The target is podocin from Crotalinae, the pit vipers; in vertebrates, podocin is a membrane-associated protein of the kidney's filtration barrier. The chain shown may be one domain of it.

Target sequence: MILLHSRLSLQIFTKDPLIIDVDGVIYYRVQDAFLAVTKISDVDAATNLLAKAIMKNTLGAQTLSHLISDREKIAKEIQVLLDNITRDWGVKVEHVEIKNVKTQVNVRGSV

The binder is a nanobody, a single antibody domain that makes its contacts mainly through three loops, CDR1, CDR2 and CDR3.

Starting binder sequence: QVQLQESGGGLVQAGGSLRLSCAASGHTSSLKTMGWFRQAPGKEREFVGAIILMFDYTSYADSVKDRFTISRDNAKNTVYLEMNNLKPEDTAVYYCAATRRMSLLRRNQDEVNYWGQGTQVTVSS

Computed backbone of the complex, before any changes:
Amino acid sequence: MILLHSRLSLQIFTKDPLIIDVDGVIYYRVQDAFLAVTKISDVDAATNLLAKAIMKNTLGAQTLSHLISDREKIAKEIQVLLDNITRDWGVKVEHVEIKNVKTQVNVRGSV
Amino acid sequence: QVQLQESGGGLVQAGGSLRLSCAASGHTSSLKTMGWFRQAPGKEREFVGAIILMFDYTSYADSVKDRFTISRDNAKNTVYLEMNNLKPEDTAVYYCAATRRMSLLRRNQDEVNYWGQGTQVTVSS
Repeated sequence: MILLHSRLSLQIFTKDPLIIDVDGVIYYRVQDAFLAVTKISDVDAATNLLAKAIMKNTLGAQTLSHLISDREKIAKEIQVLLDNITRDWGVKVEHVEIKNVKTQVNVRGSV
Repeated sequence: QVQLQESGGGLVQAGGSLRLSCAASGHTSSLKTMGWFRQAPGKEREFVGAIILMFDYTSYADSVKDRFTISRDNAKNTVYLEMNNLKPEDTAVYYCAATRRMSLLRRNQDEVNYWGQGTQVTVSS
């Protein structure tokens, strides 16, 4: 089966709180084509929408310093959560990467 | 805190239909998935079906697939279980379940954060 990838760009409110921009990639493949066409109308759209939701929830529970220090562990957690659901529509999520993490510049003291 | 209240249970003849409702109140914005479980006398509580609220994705146990449908109203605080072509083996107490986690609840009953009190469905032959 062909390995597919999808790029995601998200704005996250961290536990700090901080506003950050995060780039991620999910790598997945269709393992059961019958499920992928019978269980859901657009398997790629559903997988991407779910990935955004899971990344927002998971990263929003982190401080920036924890995200940076435990990036690979957090990415593995996202992969497991995503895969547990996408298996229902015949998709295996092989790998998740958190590529870029950038803080946004906040304008303070509107005087 | 979320409270779940089931309604719509009752007695129905085999082959008939019944619609259960589950109204959620309290901090409902935290909920990610709602679903239904059932427990027949002398048996373990078993998964019936679930809906992921973010995009209305539904999934069902094989035993009820094609006969049961989960839906919700536009307010998104009430979930329904429409049961068609009912069989005596569908007789059980039906429980509404909800979780703050993104999960289908299929094998992860431990992820349920809130349970309803249950509503009896009895299917006579």

Residues are numbered sequentially along each chain as shown. All structures and binding outcomes here are computed estimates, and only experiments could confirm them.

The site on podocin is mostly helical. One helical stretch offers A46, L49, L50, A53, I54, N57 and T58; another offers E77, L81, N84, I85, D88 and W89. The loop residue I40 lies at the edge, beside K39. The surface is therefore largely greasy, with a few charged and polar points, D88 prominent among them.

In the starting model, CDR2 of the binder supplies I52 against the target's I85, M54 against A53, and F55 against L49, L50 and W89. Binder Y57 packs on K39, I40, D88 and W89 and also hydrogen-bonds to D88, as does binder S59. From CDR3, M102 packs on L50, I54 and I85, L104 packs on I85 and D88, and R106 forms a salt bridge with D88 while lying near the like-charged K39. This binder is the first template, the design against which each new one is compared.

The first design carries S103->T/N113->D, both in CDR3. In terms of predicted binding, it is neither a gain nor a loss relative to the template. S103 only grazes the target's I85, and T103 only grazes D88; position 113 has no steady target contact before or after. Binder Y57 loses its packing on W89. Exchanging one small hydroxyl side chain for another probably changes little at so light a contact. The template stays as it was.

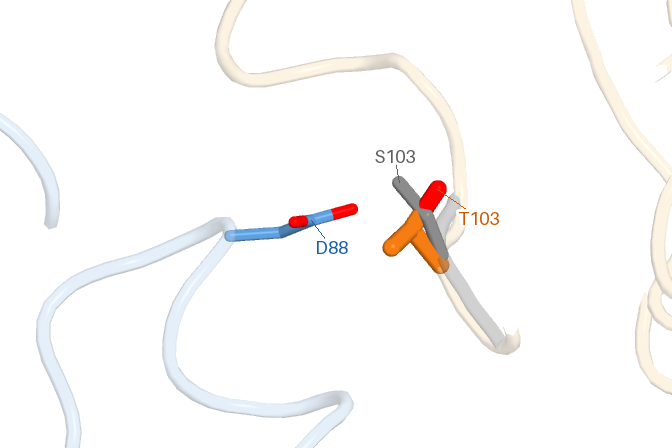
Close-up of S103->T near the target's D88, with the old side chain in gray, the new one in orange and the target's residues in blue. Here and below, any dashes link polar atoms that lie close in one sampled model; the description keeps to bonds found in a majority of the models.

The next design combines Y57->R in CDR2 with S103->F in CDR3. The predicted binding call for Y57->R/S103->F against the target is a loss, and a large one. The model gives no reliable placement for the variant, so its new contacts are unknown. What is at stake is Y57's packing on K39, I40, D88 and W89 and its hydrogen bond to D88. Arginine lacks the aromatic ring, which may matter beside W89. Neither substitution is kept.

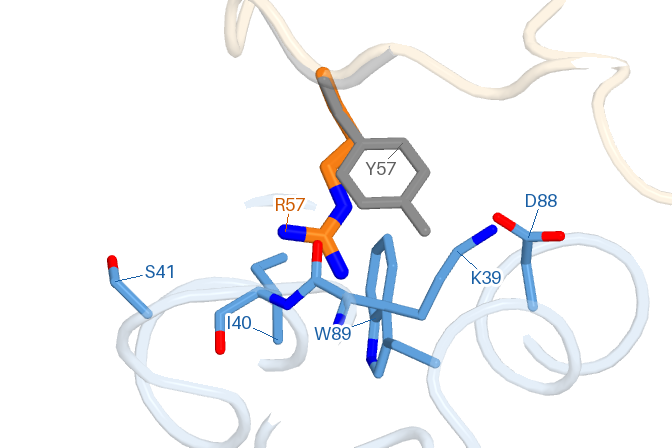
Close-up of Y57->R with the target's K39, I40, S41, D88 and W89.

K32->N in CDR1 is now paired with I52->Y in CDR2. Were the binder to take on K32->N/I52->Y, the predicted result would be a large loss of binding. K32 merely brushes the target's N57, whereas I52 packs on I85. Tyrosine is much bulkier than isoleucine and may not fit the same space, but the variant's pose is uncertain and the two effects cannot be separated. The template is unchanged.

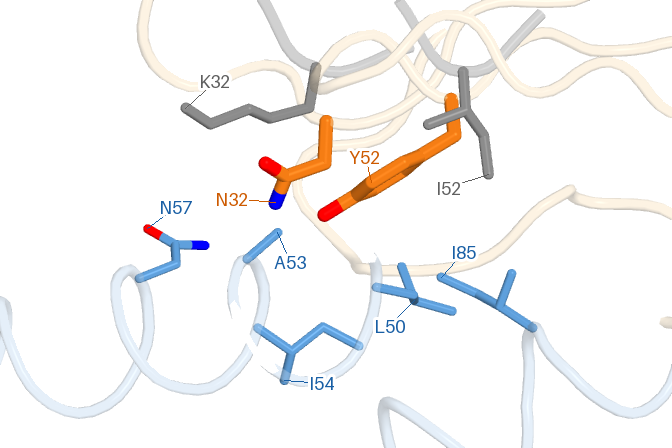
Close-up of K32->N and I52->Y with the target's L50, A53, I54, N57 and I85.

The following design joins S59->N in CDR2 to M102->S in CDR3. In terms of predicted binding, S59->N/M102->S is a step backward from the template. S59 hydrogen-bonds to the target's D88, and M102 packs on L50, I54 and I85. Serine is smaller and more polar than methionine, so it probably covers less of that greasy patch. No dependable pose shows what replaces either contact, and the blame cannot be divided. Both original residues remain.

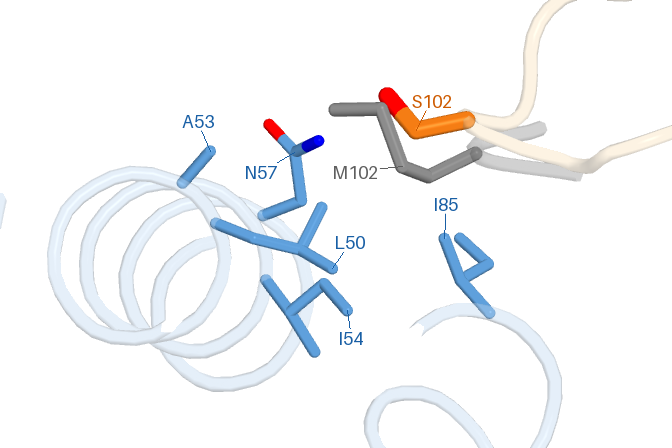
Close-up of M102->S with the target's L50, A53, I54, N57 and I85.

Y57->H in CDR2 comes next, together with L104->S in CDR3. The predicted binding call for Y57->H/L104->S against the target is a loss, again a large one. Y57 spans K39, I40, D88 and W89, and L104 packs on I85 and D88. Histidine is aromatic but smaller than tyrosine, and serine gives up leucine's greasy bulk, so both changes plausibly reduce packing. The new contacts cannot be read with confidence. The template holds.

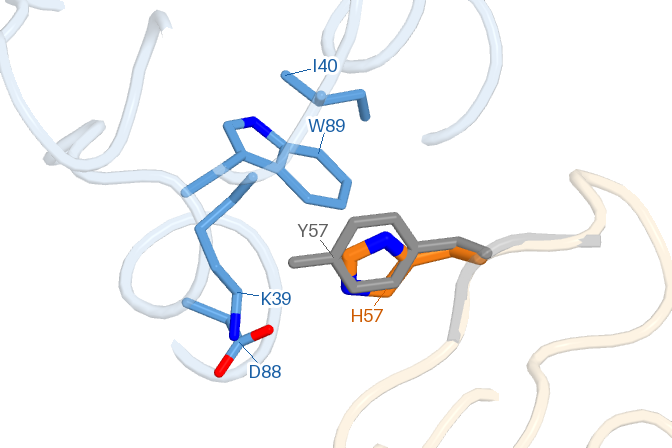
Close-up of Y57->H with the target's K39, I40, D88 and W89.

Another design tests Y57->R with L104->I. Were the binder to take on Y57->R/L104->I, the predicted result would be a large loss of binding. Isoleucine keeps position 104 hydrophobic, facing I85 and D88, while arginine again removes the aromatic ring that packs on I40 and W89. That makes position 57 the likelier source of trouble, though the pair does not prove it and the pose is unresolved. Neither residue is carried forward.

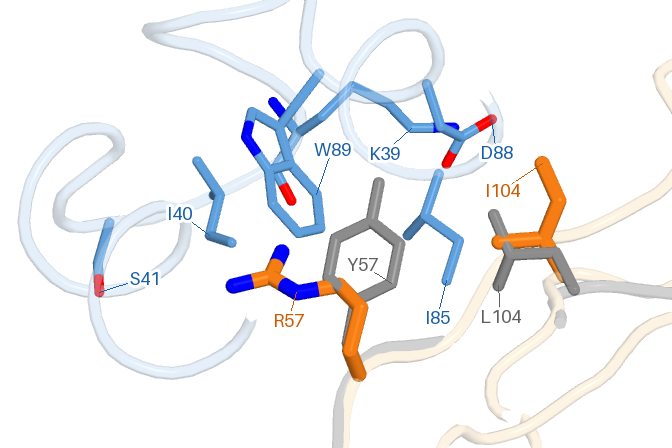
Close-up of Y57->R and L104->I with the target's K39, I40, S41, I85, D88 and W89.

L104->I returns in CDR3, now beside S103->Q. In terms of predicted binding, S103->Q/L104->I is a step backward from the template. S103 scarcely meets I85, while L104 packs on both I85 and D88. Leucine and isoleucine are equally greasy but branch differently, so a poorer fit is possible; the longer, polar glutamine could also be responsible. Without a reliable pose, the contacts do not decide between them. The template keeps S103 and L104.

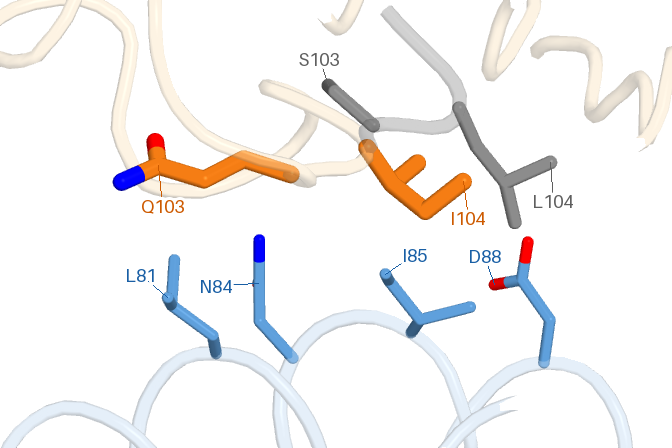
Close-up of S103->Q and L104->I with the target's L81, N84, I85 and D88.

The next pair is F55->Y in CDR2 and L104->N in CDR3. The predicted binding call for F55->Y/L104->N against the target is a loss. F55 packs on L49, L50 and W89, and L104 on I85 and D88. Asparagine is polar and shorter than leucine, which suits I85 poorly; tyrosine keeps the ring at 55 but adds a hydroxyl. The variant's placement is unclear, so neither change can be singled out. The template is retained.

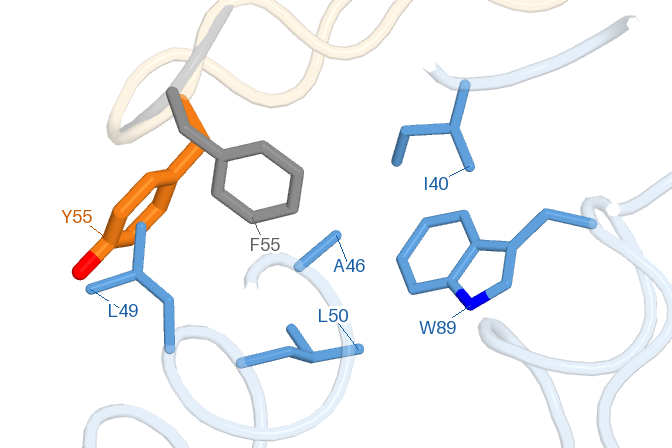
Close-up of F55->Y with the target's I40, A46, L49, L50 and W89.

Y57->K is then combined with L104->Q. Were the binder to take on Y57->K/L104->Q, the predicted result would be a large loss of binding. Lysine has no ring to set against W89, and its positive charge may be unwelcome near the target's K39, despite D88 close by. Glutamine also replaces a greasy side chain at I85. The new arrangement is not confidently modelled, and both substitutions are dropped.

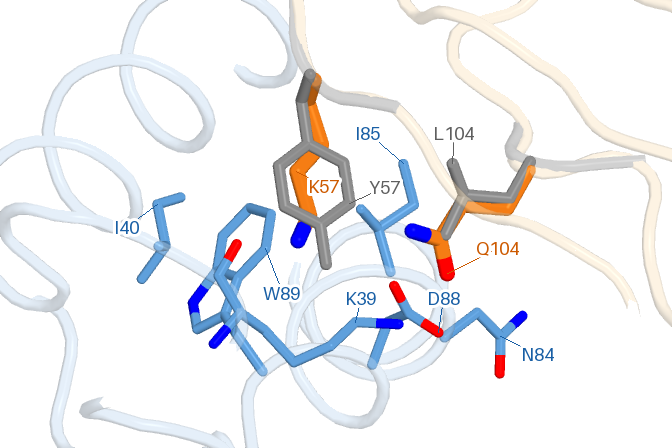
Close-up of Y57->K and L104->Q with the target's K39, I40, N84, I85, D88 and W89.

In the following design, Y57->V accompanies S103->N. In terms of predicted binding, Y57->V/S103->N is a large step backward from the template. Valine is hydrophobic but far smaller than tyrosine, and it cannot make a side-chain hydrogen bond to D88. It therefore probably leaves much of the K39, I40 and W89 surface uncovered. S103 has only a slight contact with I85 to lose. The modelled pose is too uncertain to show more, and Y57 stays.

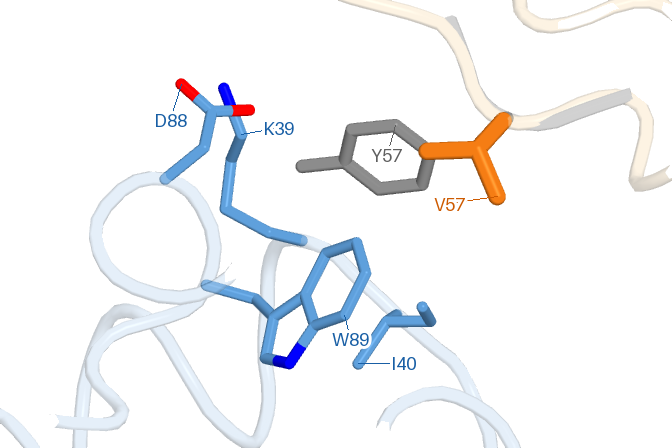
Close-up of Y57->V with the target's K39, I40, D88 and W89.

I52->R in CDR2 is tried with S103->D in CDR3. The predicted binding call for I52->R/S103->D against the target is a loss, and a large one. The greasy I52 packs on I85, and a long, charged arginine is a poor chemical match for that neighbor. Aspartate at 103 also puts negative charge near the target's D88, which may add repulsion. The pose is not settled, so the shares are unknown. The template is unaltered.

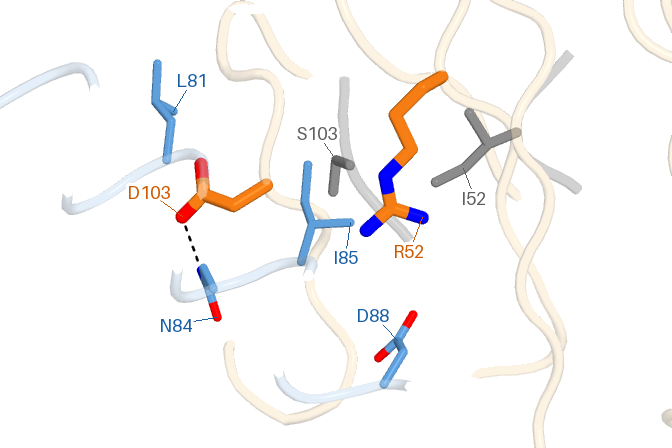
Close-up of I52->R and S103->D with the target's L81, N84, I85 and D88.

Two CDR2 residues now change together, Y57->I/S59->R. Were the binder to take on this pair, the predicted result would be a large loss of binding. Both original side chains hydrogen-bond to D88, and Y57 also packs on K39, I40 and W89. Isoleucine is greasy but lacks the aromatic breadth of tyrosine; arginine could in principle attract D88, yet no trustworthy pose shows that it does. Y57 and S59 are kept.

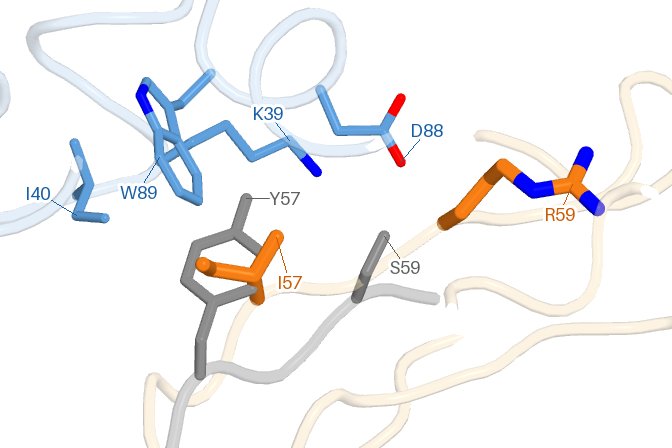
Close-up of Y57->I and S59->R with the target's K39, I40, D88 and W89.

Attention shifts within CDR3 to M102->Y/E111->L. In terms of predicted binding, this pair is a large improvement over the template. M102 packs on L50, I54 and I85; Y102 packs on L50, A53, I54 and N57. An aromatic ring with a polar hydroxyl plausibly suits this mixed greasy and polar patch. Position 111 has no steady target contact in either form, so its part is unexplained. Elsewhere, binder M54 gains packing on L50, R101 gains a salt bridge with E77, and R107 comes near the like-charged R87. Both substitutions enter the new template.

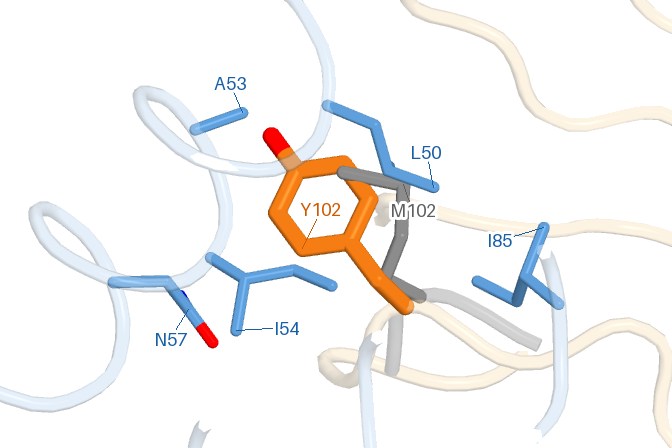
Close-up of M102->Y with the target's L50, A53, I54, N57 and I85.

On that template, the next design makes Y57->N/S103->T. The predicted binding call for Y57->N/S103->T against the target is a loss, and a large one. Asparagine is polar but small and has no ring, so it probably cannot replace Y57's packing on I40 and W89. S103 touches I85 only lightly. The variant has no dependable pose, and the template retains Y102 and L111 without these additions.

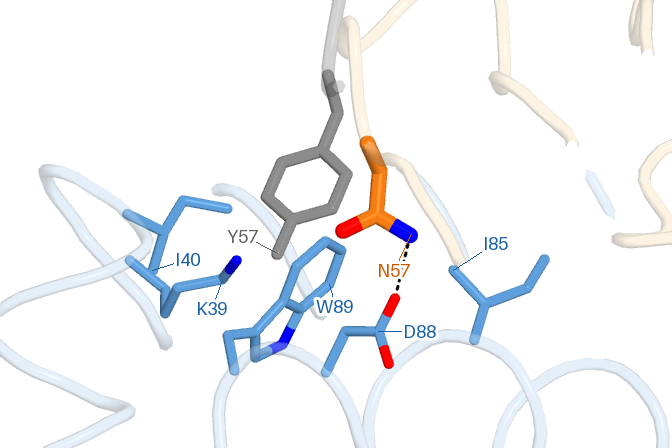
Close-up of Y57->N with the target's K39, I40, I85, D88 and W89.

Y57->N appears again, this time with R107->G in CDR3. Were the binder to take on Y57->N/R107->G, the predicted result would be a large loss of binding. Glycine removes a positive charge that sits near the target's R87, which might be expected to help, but any such relief does not rescue the pair. The missing aromatic surface at 57 remains a reasonable suspect, although the new contacts are unresolved. The template stands.

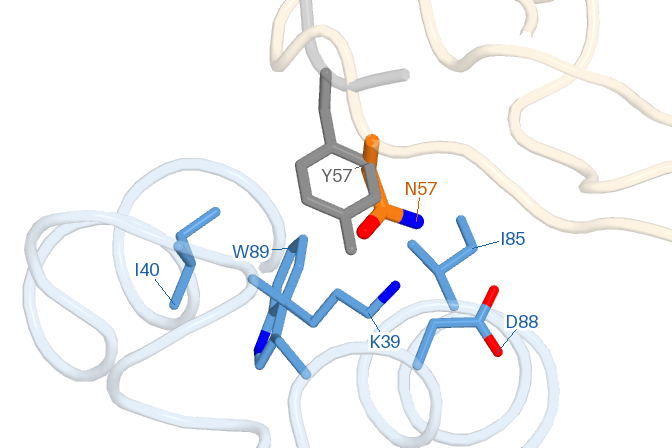
Close-up of Y57->N, made alongside R107->G, with the target's K39, I40, I85, D88 and W89.

Two CDR3 arginines are replaced in R100->Y/R106->Y. In terms of predicted binding, this design is a step backward from the template. R100 only grazes the target's N57, and Y100 has no steady contact. R106 has a salt bridge with D88; Y106 instead packs on K39 and D88. Losing the opposite-charge pairing may cost more than the added packing returns, though the two changes are not separated. Both arginines remain.

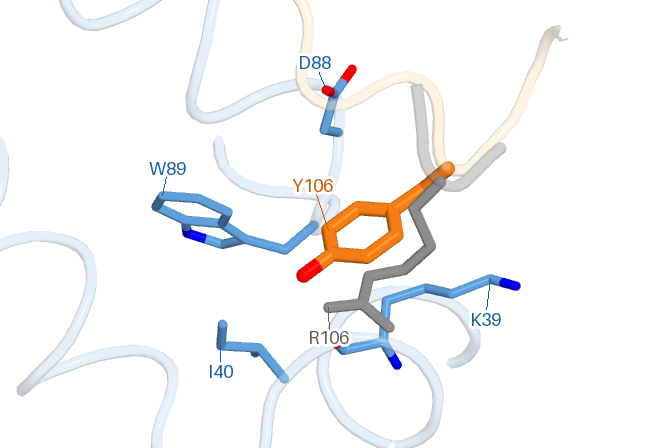
Close-up of R106->Y with the target's K39, I40, D88 and W89.

The next design sets M54->E in CDR2 beside Y102->M, which restores the starting residue in CDR3. The predicted binding call for M54->E/Y102->M against the target is a loss. M54 packs on L49, L50 and A53, but E54 only skims A53, as a charged side chain might on a greasy patch. M102 retains I54 and N57 but gives up L50 and A53. Binder F55 also loses W89, and Y57 loses K39 and I40, while K32 gains N57 and F55 gains A53. The template keeps M54 and Y102.

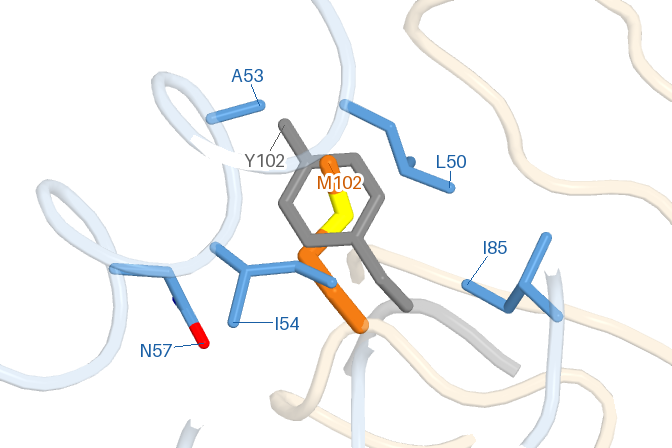
Close-up of Y102->M with the target's L50, A53, I54, N57 and I85.

F55->Y is revisited in CDR2, now with S59->Q. Were the binder to take on F55->Y/S59->Q, the predicted result would be no change in binding. The binder settles in a different pose: Y55 packs on A53, I54, N57 and I85 rather than W89, while Q59 packs on W89 instead of hydrogen-bonding to D88. The new contacts may offset the lost ones, but the shift prevents a residue-by-residue account. The template is not replaced.

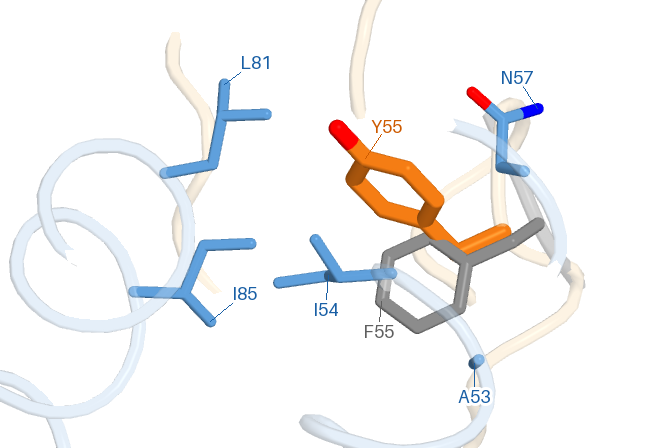
Close-up of F55->Y with the target's A53, I54, N57, L81 and I85.

The last design joins Y57->W in CDR2 to L104->F in CDR3. In terms of predicted binding, Y57->W/L104->F is an improvement over the template. Y57 packs on K39, I40, D88 and W89 and hydrogen-bonds to D88; W57 gives up that bond but packs on I40, A46, L50, I85 and W89. F104 keeps L104's contacts with I85 and D88. The larger aromatic surfaces plausibly suit this greasy region, though the pair leaves their shares unknown. F55 gains packing on A53, and the backbone of R100 gains a hydrogen bond to N57, while M54 loses L49, L50 and A53. Both substitutions are adopted.

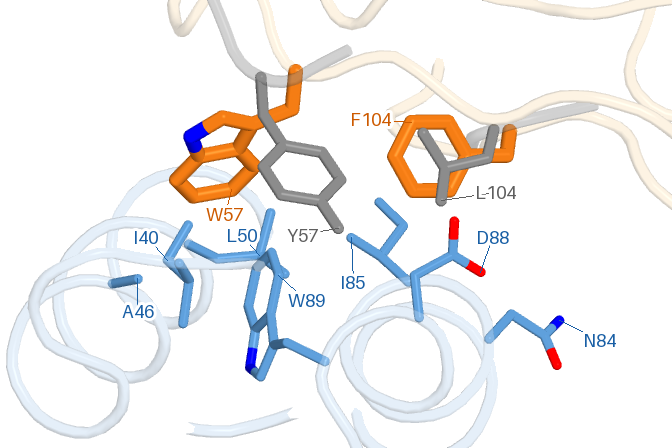
Close-up of Y57->W and L104->F with the target's I40, A46, L50, N84, I85, D88 and W89.

This last design is the overall best, with a large predicted improvement over the starting binder. It combines Y57->W, M102->Y, L104->F and E111->L.

Final binder sequence: QVQLQESGGGLVQAGGSLRLSCAASGHTSSLKTMGWFRQAPGKEREFVGAIILMFDWTSYADSVKDRFTISRDNAKNTVYLEMNNLKPEDTAVYYCAATRRYSFLRRNQDLVNYWGQGTQVTVSS

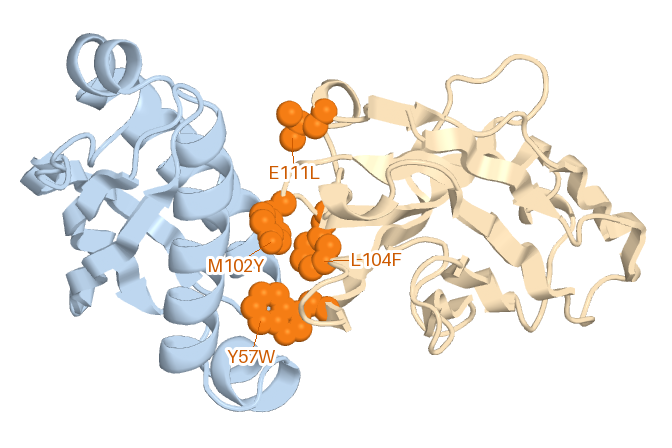
The whole final complex, with the target in pale blue, the binder in pale orange and the side chains that differ from the start as orange spheres.

The predictions favor a binder that lays broad, mostly greasy side chains across podocin's helical surface and places polar or charged groups only where the target can answer them. Position 57 is the clearest case. Arginine, histidine, lysine, valine, isoleucine and asparagine there all accompany large predicted losses, whereas tryptophan belongs to an improved pair. A large aromatic side chain, reaching I40 and W89, is the safest choice; hydrophobicity alone does not appear sufficient. Every one of these designs also changes a second residue, so the pattern is strong but not isolated.

Position 102 favors tyrosine over methionine, with serine also appearing in a weaker design. Tyrosine's contacts with A53, I54 and N57 in the final model fit a site that is both greasy and polar. Position 104 favors a sizeable hydrophobic side chain facing I85 and D88: phenylalanine appears in the best design, while serine, asparagine and glutamine appear in losing pairs. Isoleucine does too, so shape may matter as well as greasiness. Position 52 is best left as isoleucine against I85, since tyrosine and arginine both accompany large losses.

Around these anchors, F55 packs on L49, L50 and A53. Tyrosine at 55 is tolerated in one pair, through a changed pose, but not in another. S59 keeps a hydrogen bond to D88, and R101 a salt bridge with E77. R106 is worth keeping for its possible pairing with D88, though its removal was tested only alongside that of R100. A negative charge at 54, over the greasy L49, L50 and A53 patch, is best avoided. Position 103 touches the target too lightly to support a firm rule, and the benefit of leucine at 111, away from the interface, remains unexplained.